# Editing a minibinder against the PTS system mannose-specific IIA component

The starting design is an 84-residue helical minibinder. Its target is the PTS system mannose-specific IIA component from Pectinatus, or possibly one domain of it.

Target sequence: MKIILASHGQLAKELINSAEMICGKQEEVSIIEFIPGEDLCKLKQKFSECMDDSAESLIITDVFGGTPYNVAAGIALQNEHCLTIAGASLPMLLDVFMLRCEENISIQELANRILSNSTQYVRSCQELSYLSESEEL

Starting design: GIEEYKELIEELVEIAKEEYEIFKSYPGRTYRLDLEANGYYGTLLVQAEIALENADDEEKIEKNAKDIINLLEKLKEVVEEVKQ

The predicted pose of the binder on its target:
């Protein structure tokens, strides 16, 4: 399956660079950079050029409600072989790159697992406070 | 028919525009609520444009209308939240 990462400015490029430092070179990855003021028709064309009917595409965008998301979501609603997720982060991409290599994983199953794991992408040292409180009690 | 379908999509877009203007009239909007309203409204506009461009694709008529209605309902939920 193809991964299309879209963001305001160069965020997508730098997220991919960092992910590849950890998990190695990734194939079937496209980057779309949105420049504010850009025509929506041009942005649609950028997505279309990364997609074809022979493969599933997962579009990952930086922020829900941003222009890249709104365009990508509108496209994905018209295409059963395409899904869109907003809220790209380094831990999310590492999960995506690992999970998409699983045998016979569908785009829907991958998306569901990413959404299910989303509470683990932001962590706090406060988790250790429960251990300290238990020892006192 | 196709003509009734196009009229429905256009009407849904006008309702969404009215809801979005109501949302924007509230001074207590947060950045998070702005993003949610923009997500549902912006996606609705893109989806409606594609639906009207491909209105003769009869296999997609029911799904397209349902998706636009669902996006409108989500936008209305954000409008109700900002009123509180």
């Amino acid at each position: 399956m193809k991964i299309i990462l879209a963001s305001h400015g160069q965020l997508a490029k730098e997220l991919i660079n960092s992910a590849e430092m950890i998990c190695g070179k990734q194939e079937e990855v496209s980057i779309i950079e949105f420049i504010p003021g850009e025509d929506l028709c041009k942005l649609k064309q950028k997505f279309s050029e990364c997609m074809d009917d022979s493969a599933e595409s997962l579009i990952i965008t930086d922020v829900f409600g941003g222009t890249p998301y709104n365009v990508a979501a509108g496209i994905a609603l018209q295409n059963e072989h395409c899904l869109t997720i907003a809220g790209a982060s380094l831990p999310m991409l590492l999960d995506v790159f690992m999970l998409r290599c699983e045998e016979n994983i569908s785009i829907q199953e991958l998306a569901n697992r990413i959404l299910s794991n989303s509470t683990q992408y932001v962590r706090s040292c406060q988790e250790l406070s429960y251990l300290s409180e238990s020892e006192e009690l | 028919g196709i003509e009734e379908y196009k009229e429905l999509i256009e009407e849904l877009v006008e309702i969404a525009k009215e809801e979005y203007e109501i949302f924007k009239s509230y001074p207590g909007r947060t950045y998070r609520l702005d993003l949610e309203a923009n997500g549902y409204y912006g996606t609705l506009l893109v989806q409606a444009e594609i639906a009207l461009e491909n209105a003769d694709d009869e296999e997609k008529i029911e799904k397209n209308a349902k998706d636009i209605i669902n996006l409108l309902e989500k936008l209305k939920e954000v409008v109700e939240e900002v009123k509180q």

Nothing here is measured in a lab: all structures and effects are computed predictions.

The binder's second helix makes most of the contacts. Its L35, N38 and Y40 meet the target loop from V63 to G66, and N38 also hydrogen-bonds through backbone to target N70. Binder T43, V46, Q47 and I50 lie along the target helix spanning V71 to Q78, while E49 forms a salt bridge with target K44. From the third helix, K60, K63 and N64 hydrogen-bond to target L77 or Q78.

Each mutant is compared with the parent sequence, the best design so far.

## N64S

What happens when the binder's N64, in its third helix, becomes serine?

Result: Predicted affinity increases, and N64S joins the parent sequence. Serine keeps asparagine's hydrogen bond to target Q78, while binder Q47 and K60 lose theirs to that residue. A smaller donor may fit better here, though the contacts alone do not explain the gain.

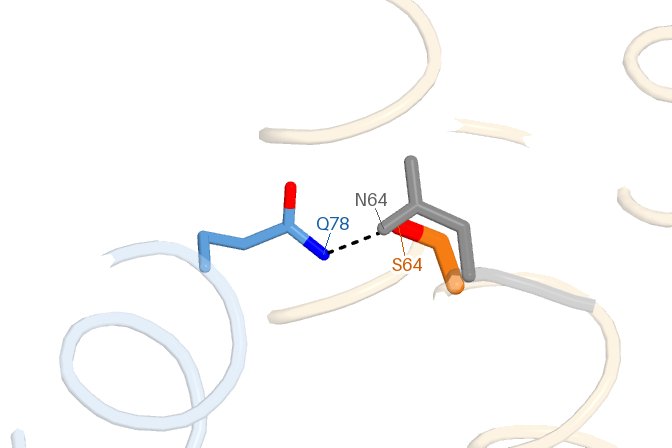
N64S beside target Q78, with the old side chain gray, the new one orange and target residues blue. Here and below, any dashes link polar atoms that lie close in one sampled model; the text counts only contacts that most of the models share.

## E53Y

How does tyrosine fare in place of the binder's second-helix E53?

Result: The mutant is predicted to bind much more weakly. Glutamate only grazes target K44, and tyrosine makes no lasting contact. Losing a negative charge near that lysine may matter more than the faint contact suggests.

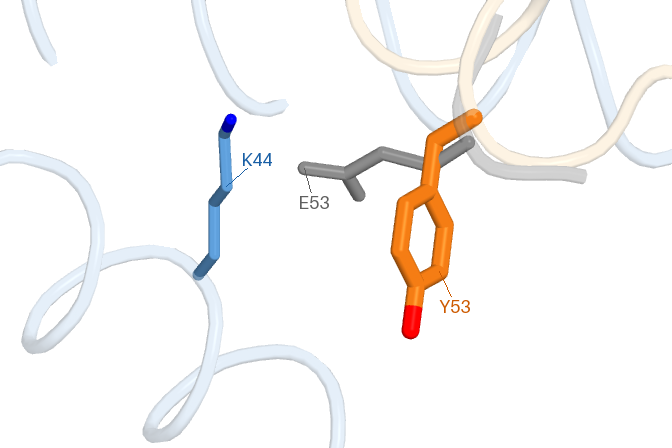
E53Y with target K44.

## E49D

What if the binder's E49, also in the second helix, is shortened to aspartate?

Result: Predicted affinity decreases. The salt bridge to target K44 fades to a marginal contact, although binder Q47 regains its hydrogen bond to target Q78. Aspartate keeps the charge but probably lacks the reach.

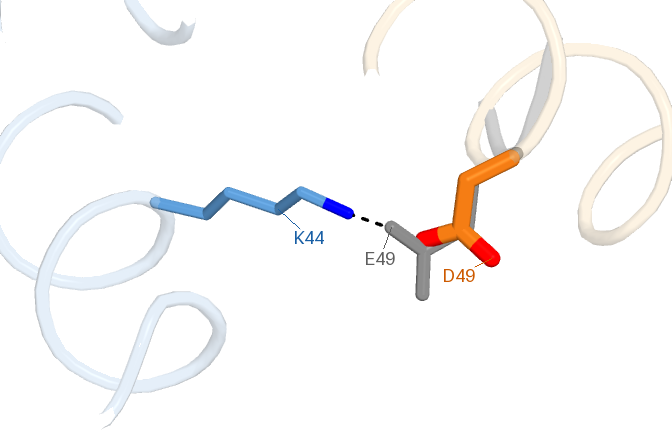
E49D with target K44.

## V46L

What does leucine do at the binder's V46, midway along the second helix?

Result: Predicted affinity decreases sharply. Valine nestles against target V71 and G74, whereas the leucine mutant cannot be placed reliably on the target. Glycine lets a neighbouring helix come close, which may leave no room for a longer side chain.

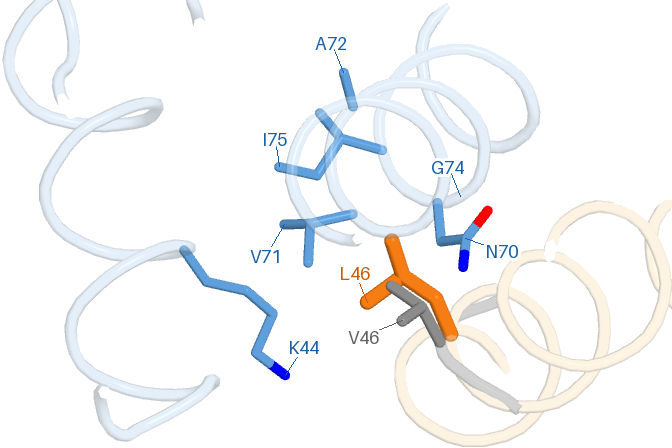
V46L laid onto the earlier design's pose, with target K44, N70, V71, A72, G74 and I75.

## V46H

And how does histidine do in place of the binder's V46?

Result: This mutant is also predicted to bind far more weakly. Valine's fit against target V71 and G74 gives way to an uncertain binding position. Both replacements are larger, suggesting a limit on size.

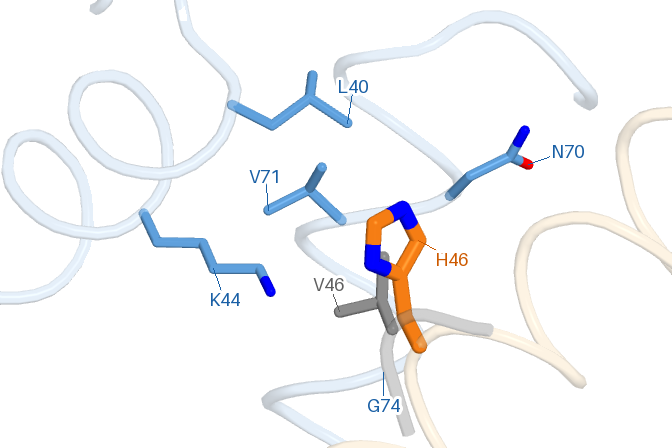
V46H with target L40, K44, N70, V71 and G74.

## E49M

What follows when the binder's E49 becomes methionine?

Result: The mutant is predicted to bind more weakly. Methionine is long but uncharged and merely brushes target K44. Binder E53 takes up a salt bridge with that lysine and Q47 bonds to target Q78 again, but these apparently cannot replace the original ion pair.

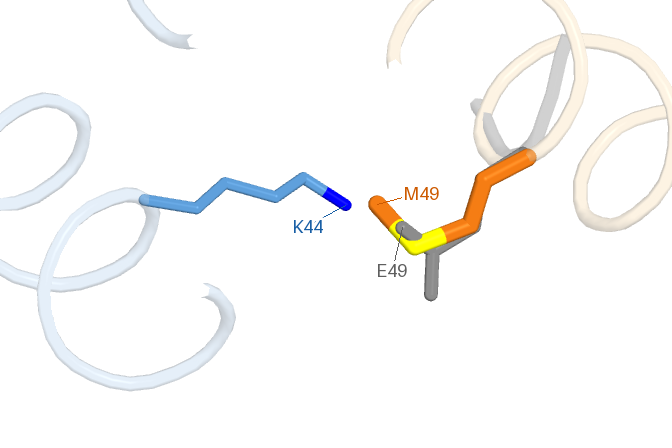
E49M with target K44.

## Q47I

What is the effect of isoleucine at the binder's Q47, in the second helix?

Result: Predicted affinity is essentially unchanged, so the parent sequence keeps glutamine. Glutamine rests against target L77 and Q78, while isoleucine rests against G74 and L77. The position seems to tolerate a nonpolar side chain, here trading one contact for another.

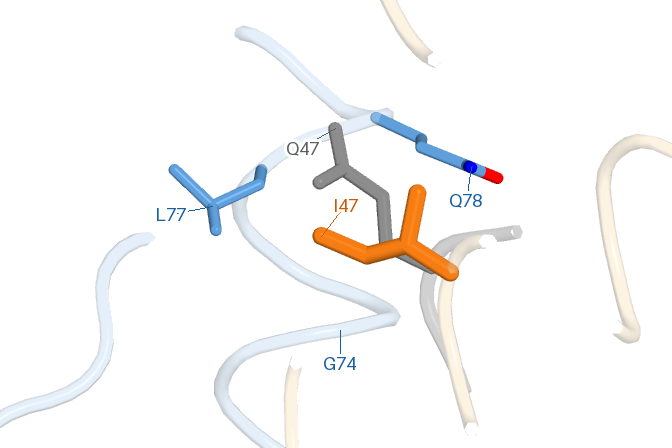
Q47I with target G74, L77 and Q78.

## K63M

What happens if methionine replaces the binder's third-helix K63?

Result: There is a large decrease in predicted affinity. In the parent sequence, lysine only skims target L77, and methionine has no persistent partner. The contacts explain little, though methionine cannot make the hydrogen bond to the L77 backbone seen in the starting design.

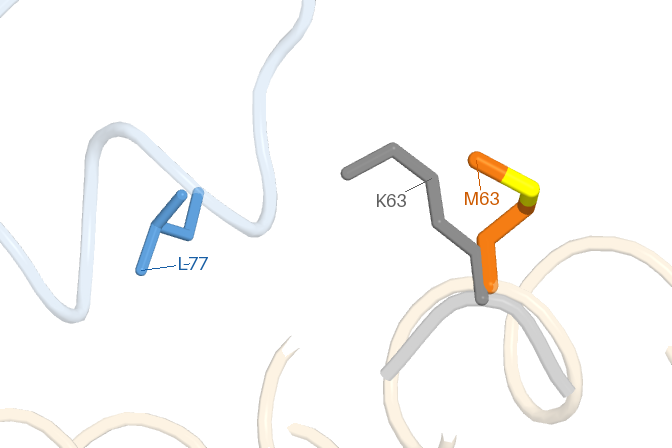
K63M with target L77.

## G39Y

How does tyrosine fare at the binder's G39, early in the second helix?

Result: The mutant is predicted to bind much more weakly. Glycine lightly touches target F64, G65 and N70, and with tyrosine no dependable arrangement emerges. A ring probably crowds a spot where the chains pass closely.

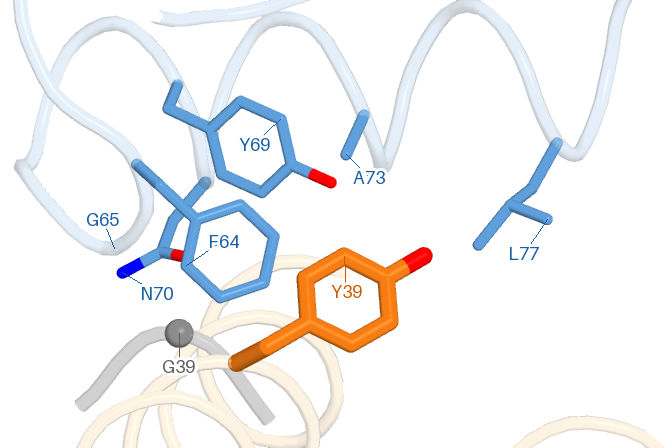
G39Y with target F64, G65, Y69, N70, A73 and L77.

## E36S

What does serine do in place of the binder's second-helix E36?

Result: Predicted affinity decreases. Both side chains make only glancing contact with target F64, and binder Q47 recovers its hydrogen bond to target Q78. The contacts leave this loss unexplained, although serine generally supports a helix less well than glutamate.

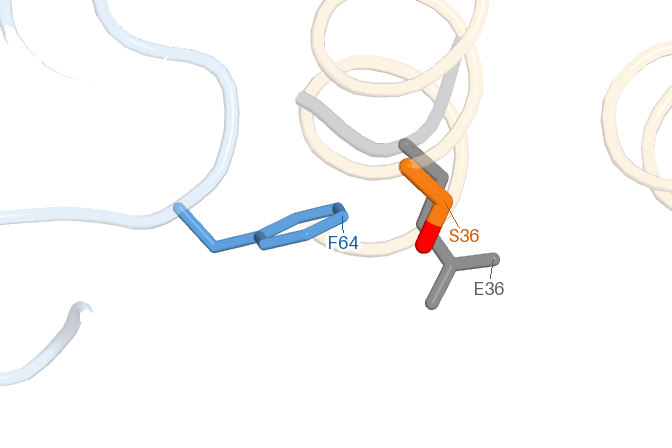
E36S with target F64.

## E49Y

What about tyrosine at the binder's E49?

Result: Predicted affinity decreases steeply. Glutamate's salt bridge to target K44 is gone, and the mutant's placement becomes doubtful. Every replacement tried here loses that bridge, and tyrosine's bulk may add a further cost.

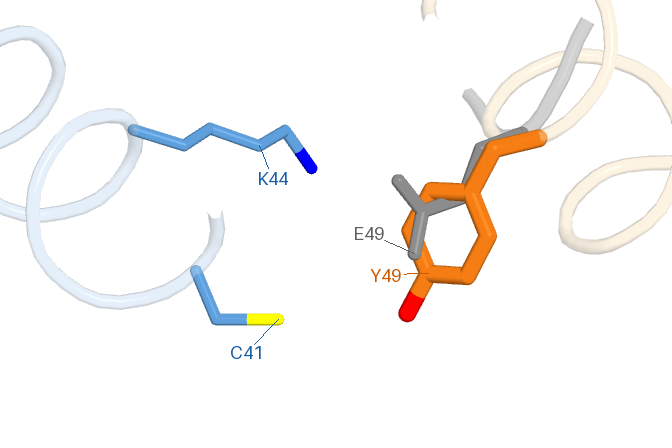
E49Y with target C41 and K44.

## Q47L

What happens when the binder's Q47 becomes leucine?

Result: The mutant is predicted to bind more tightly, and Q47L joins N64S in the parent sequence. Leucine lies against target L77 and Q78, as glutamine does, but offers a nonpolar surface. Since isoleucine brings no gain, shape probably matters too: leucine branches farther from the backbone and retains the Q78 contact.

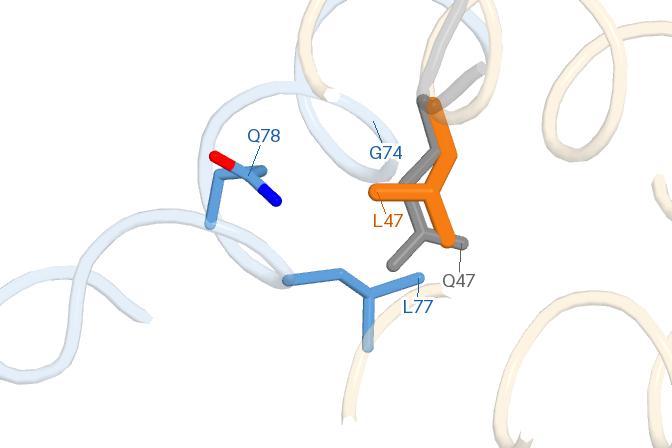
Q47L with target G74, L77 and Q78.

## G39H

How does histidine do at the binder's G39?

Result: Predicted affinity decreases greatly. Glycine's light contacts with target F64, G65 and N70 give way to a complex too uncertain to interpret. As with tyrosine, the likely problem is lack of room for a ring.

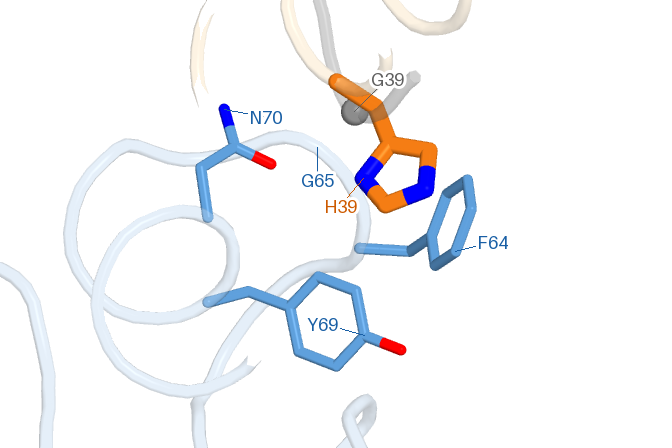
G39H with target F64, G65, Y69 and N70.

## Y40A

What if the binder's second-helix Y40 is trimmed to alanine?

Result: The mutant is predicted to bind more weakly. Tyrosine leans on target F64, while alanine keeps no steady hold on the target. The two aromatic side chains probably bury surface that a methyl group cannot reach.

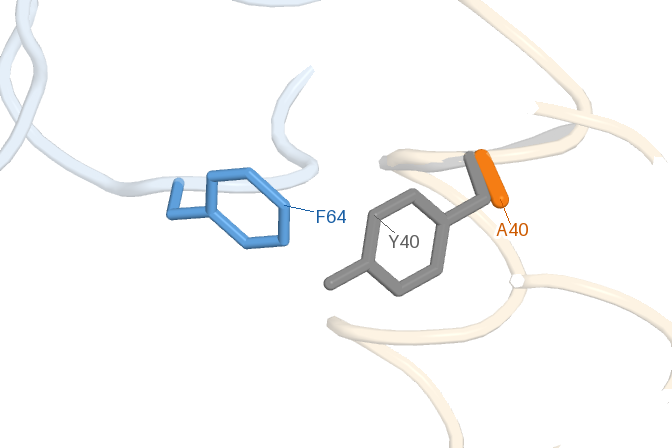
Y40A with target F64.

## T43K

What does lysine do at the binder's T43, one helical turn further along?

Result: Predicted affinity decreases markedly. Threonine sits against target A73, but the lysine mutant finds no convincing position. A long, charged side chain seems ill suited to this close, nonpolar contact.

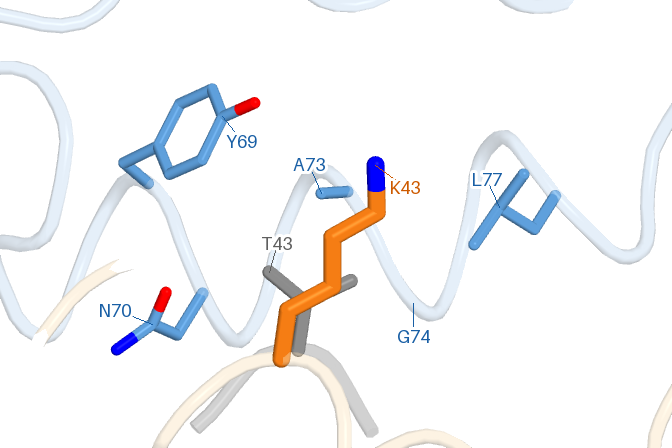
T43K with target Y69, N70, A73, G74 and L77.

## T43A

And what does alanine do at the binder's T43?

Result: The mutant is predicted to bind far more weakly. Threonine's contact with target A73 is replaced by faint touches on N70, A73 and G74. Taken with lysine, this suggests a space that threonine fills and alanine leaves partly empty.

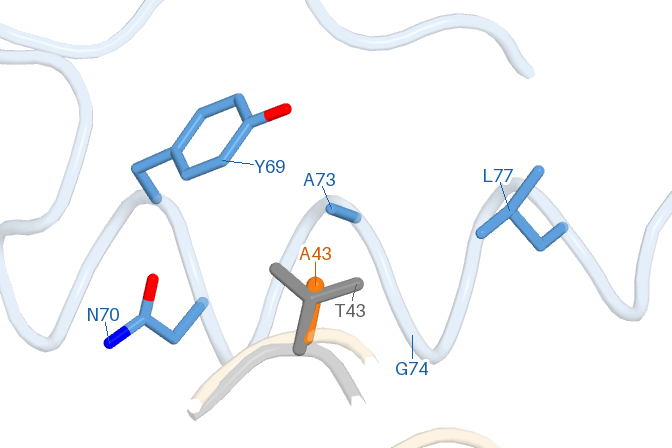
T43A with target Y69, N70, A73, G74 and L77.

## The final design

The best design carries Q47L and N64S. It is predicted to bind much more tightly than the starting design, and its interface is modelled with confidence.

Final design: GIEEYKELIEELVEIAKEEYEIFKSYPGRTYRLDLEANGYYGTLLVLAEIALENADDEEKIEKSAKDIINLLEKLKEVVEEVKQ

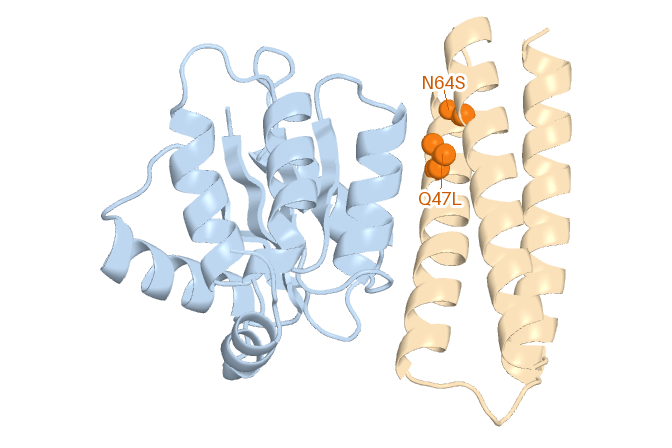
The whole final complex, with the target pale blue, the binder pale orange and the side chains that differ from the start as orange spheres.

## What this target wants from a binder

The predictions favor a helix fitted closely against target A73 and G74, with compact side chains at binder T43 and V46 and glycine at 39. They disfavor rings at 39, larger residues at 46, and both lysine and alanine at 43.

Around that core, they favor an aromatic binder Y40 against target F64 and leucine at 47 against target L77 and Q78. Binder L35, N38, I50 and K60 also contact the target in the final model, but their importance is untested.

At the edges, the predictions favor glutamate at 49 to reach target K44, serine at 64 to bond with target Q78, and lysine at 63, which bonds to the target's L77 backbone in the final model. They also favor keeping binder E36 and E53, since even a faint contact can be costly to edit.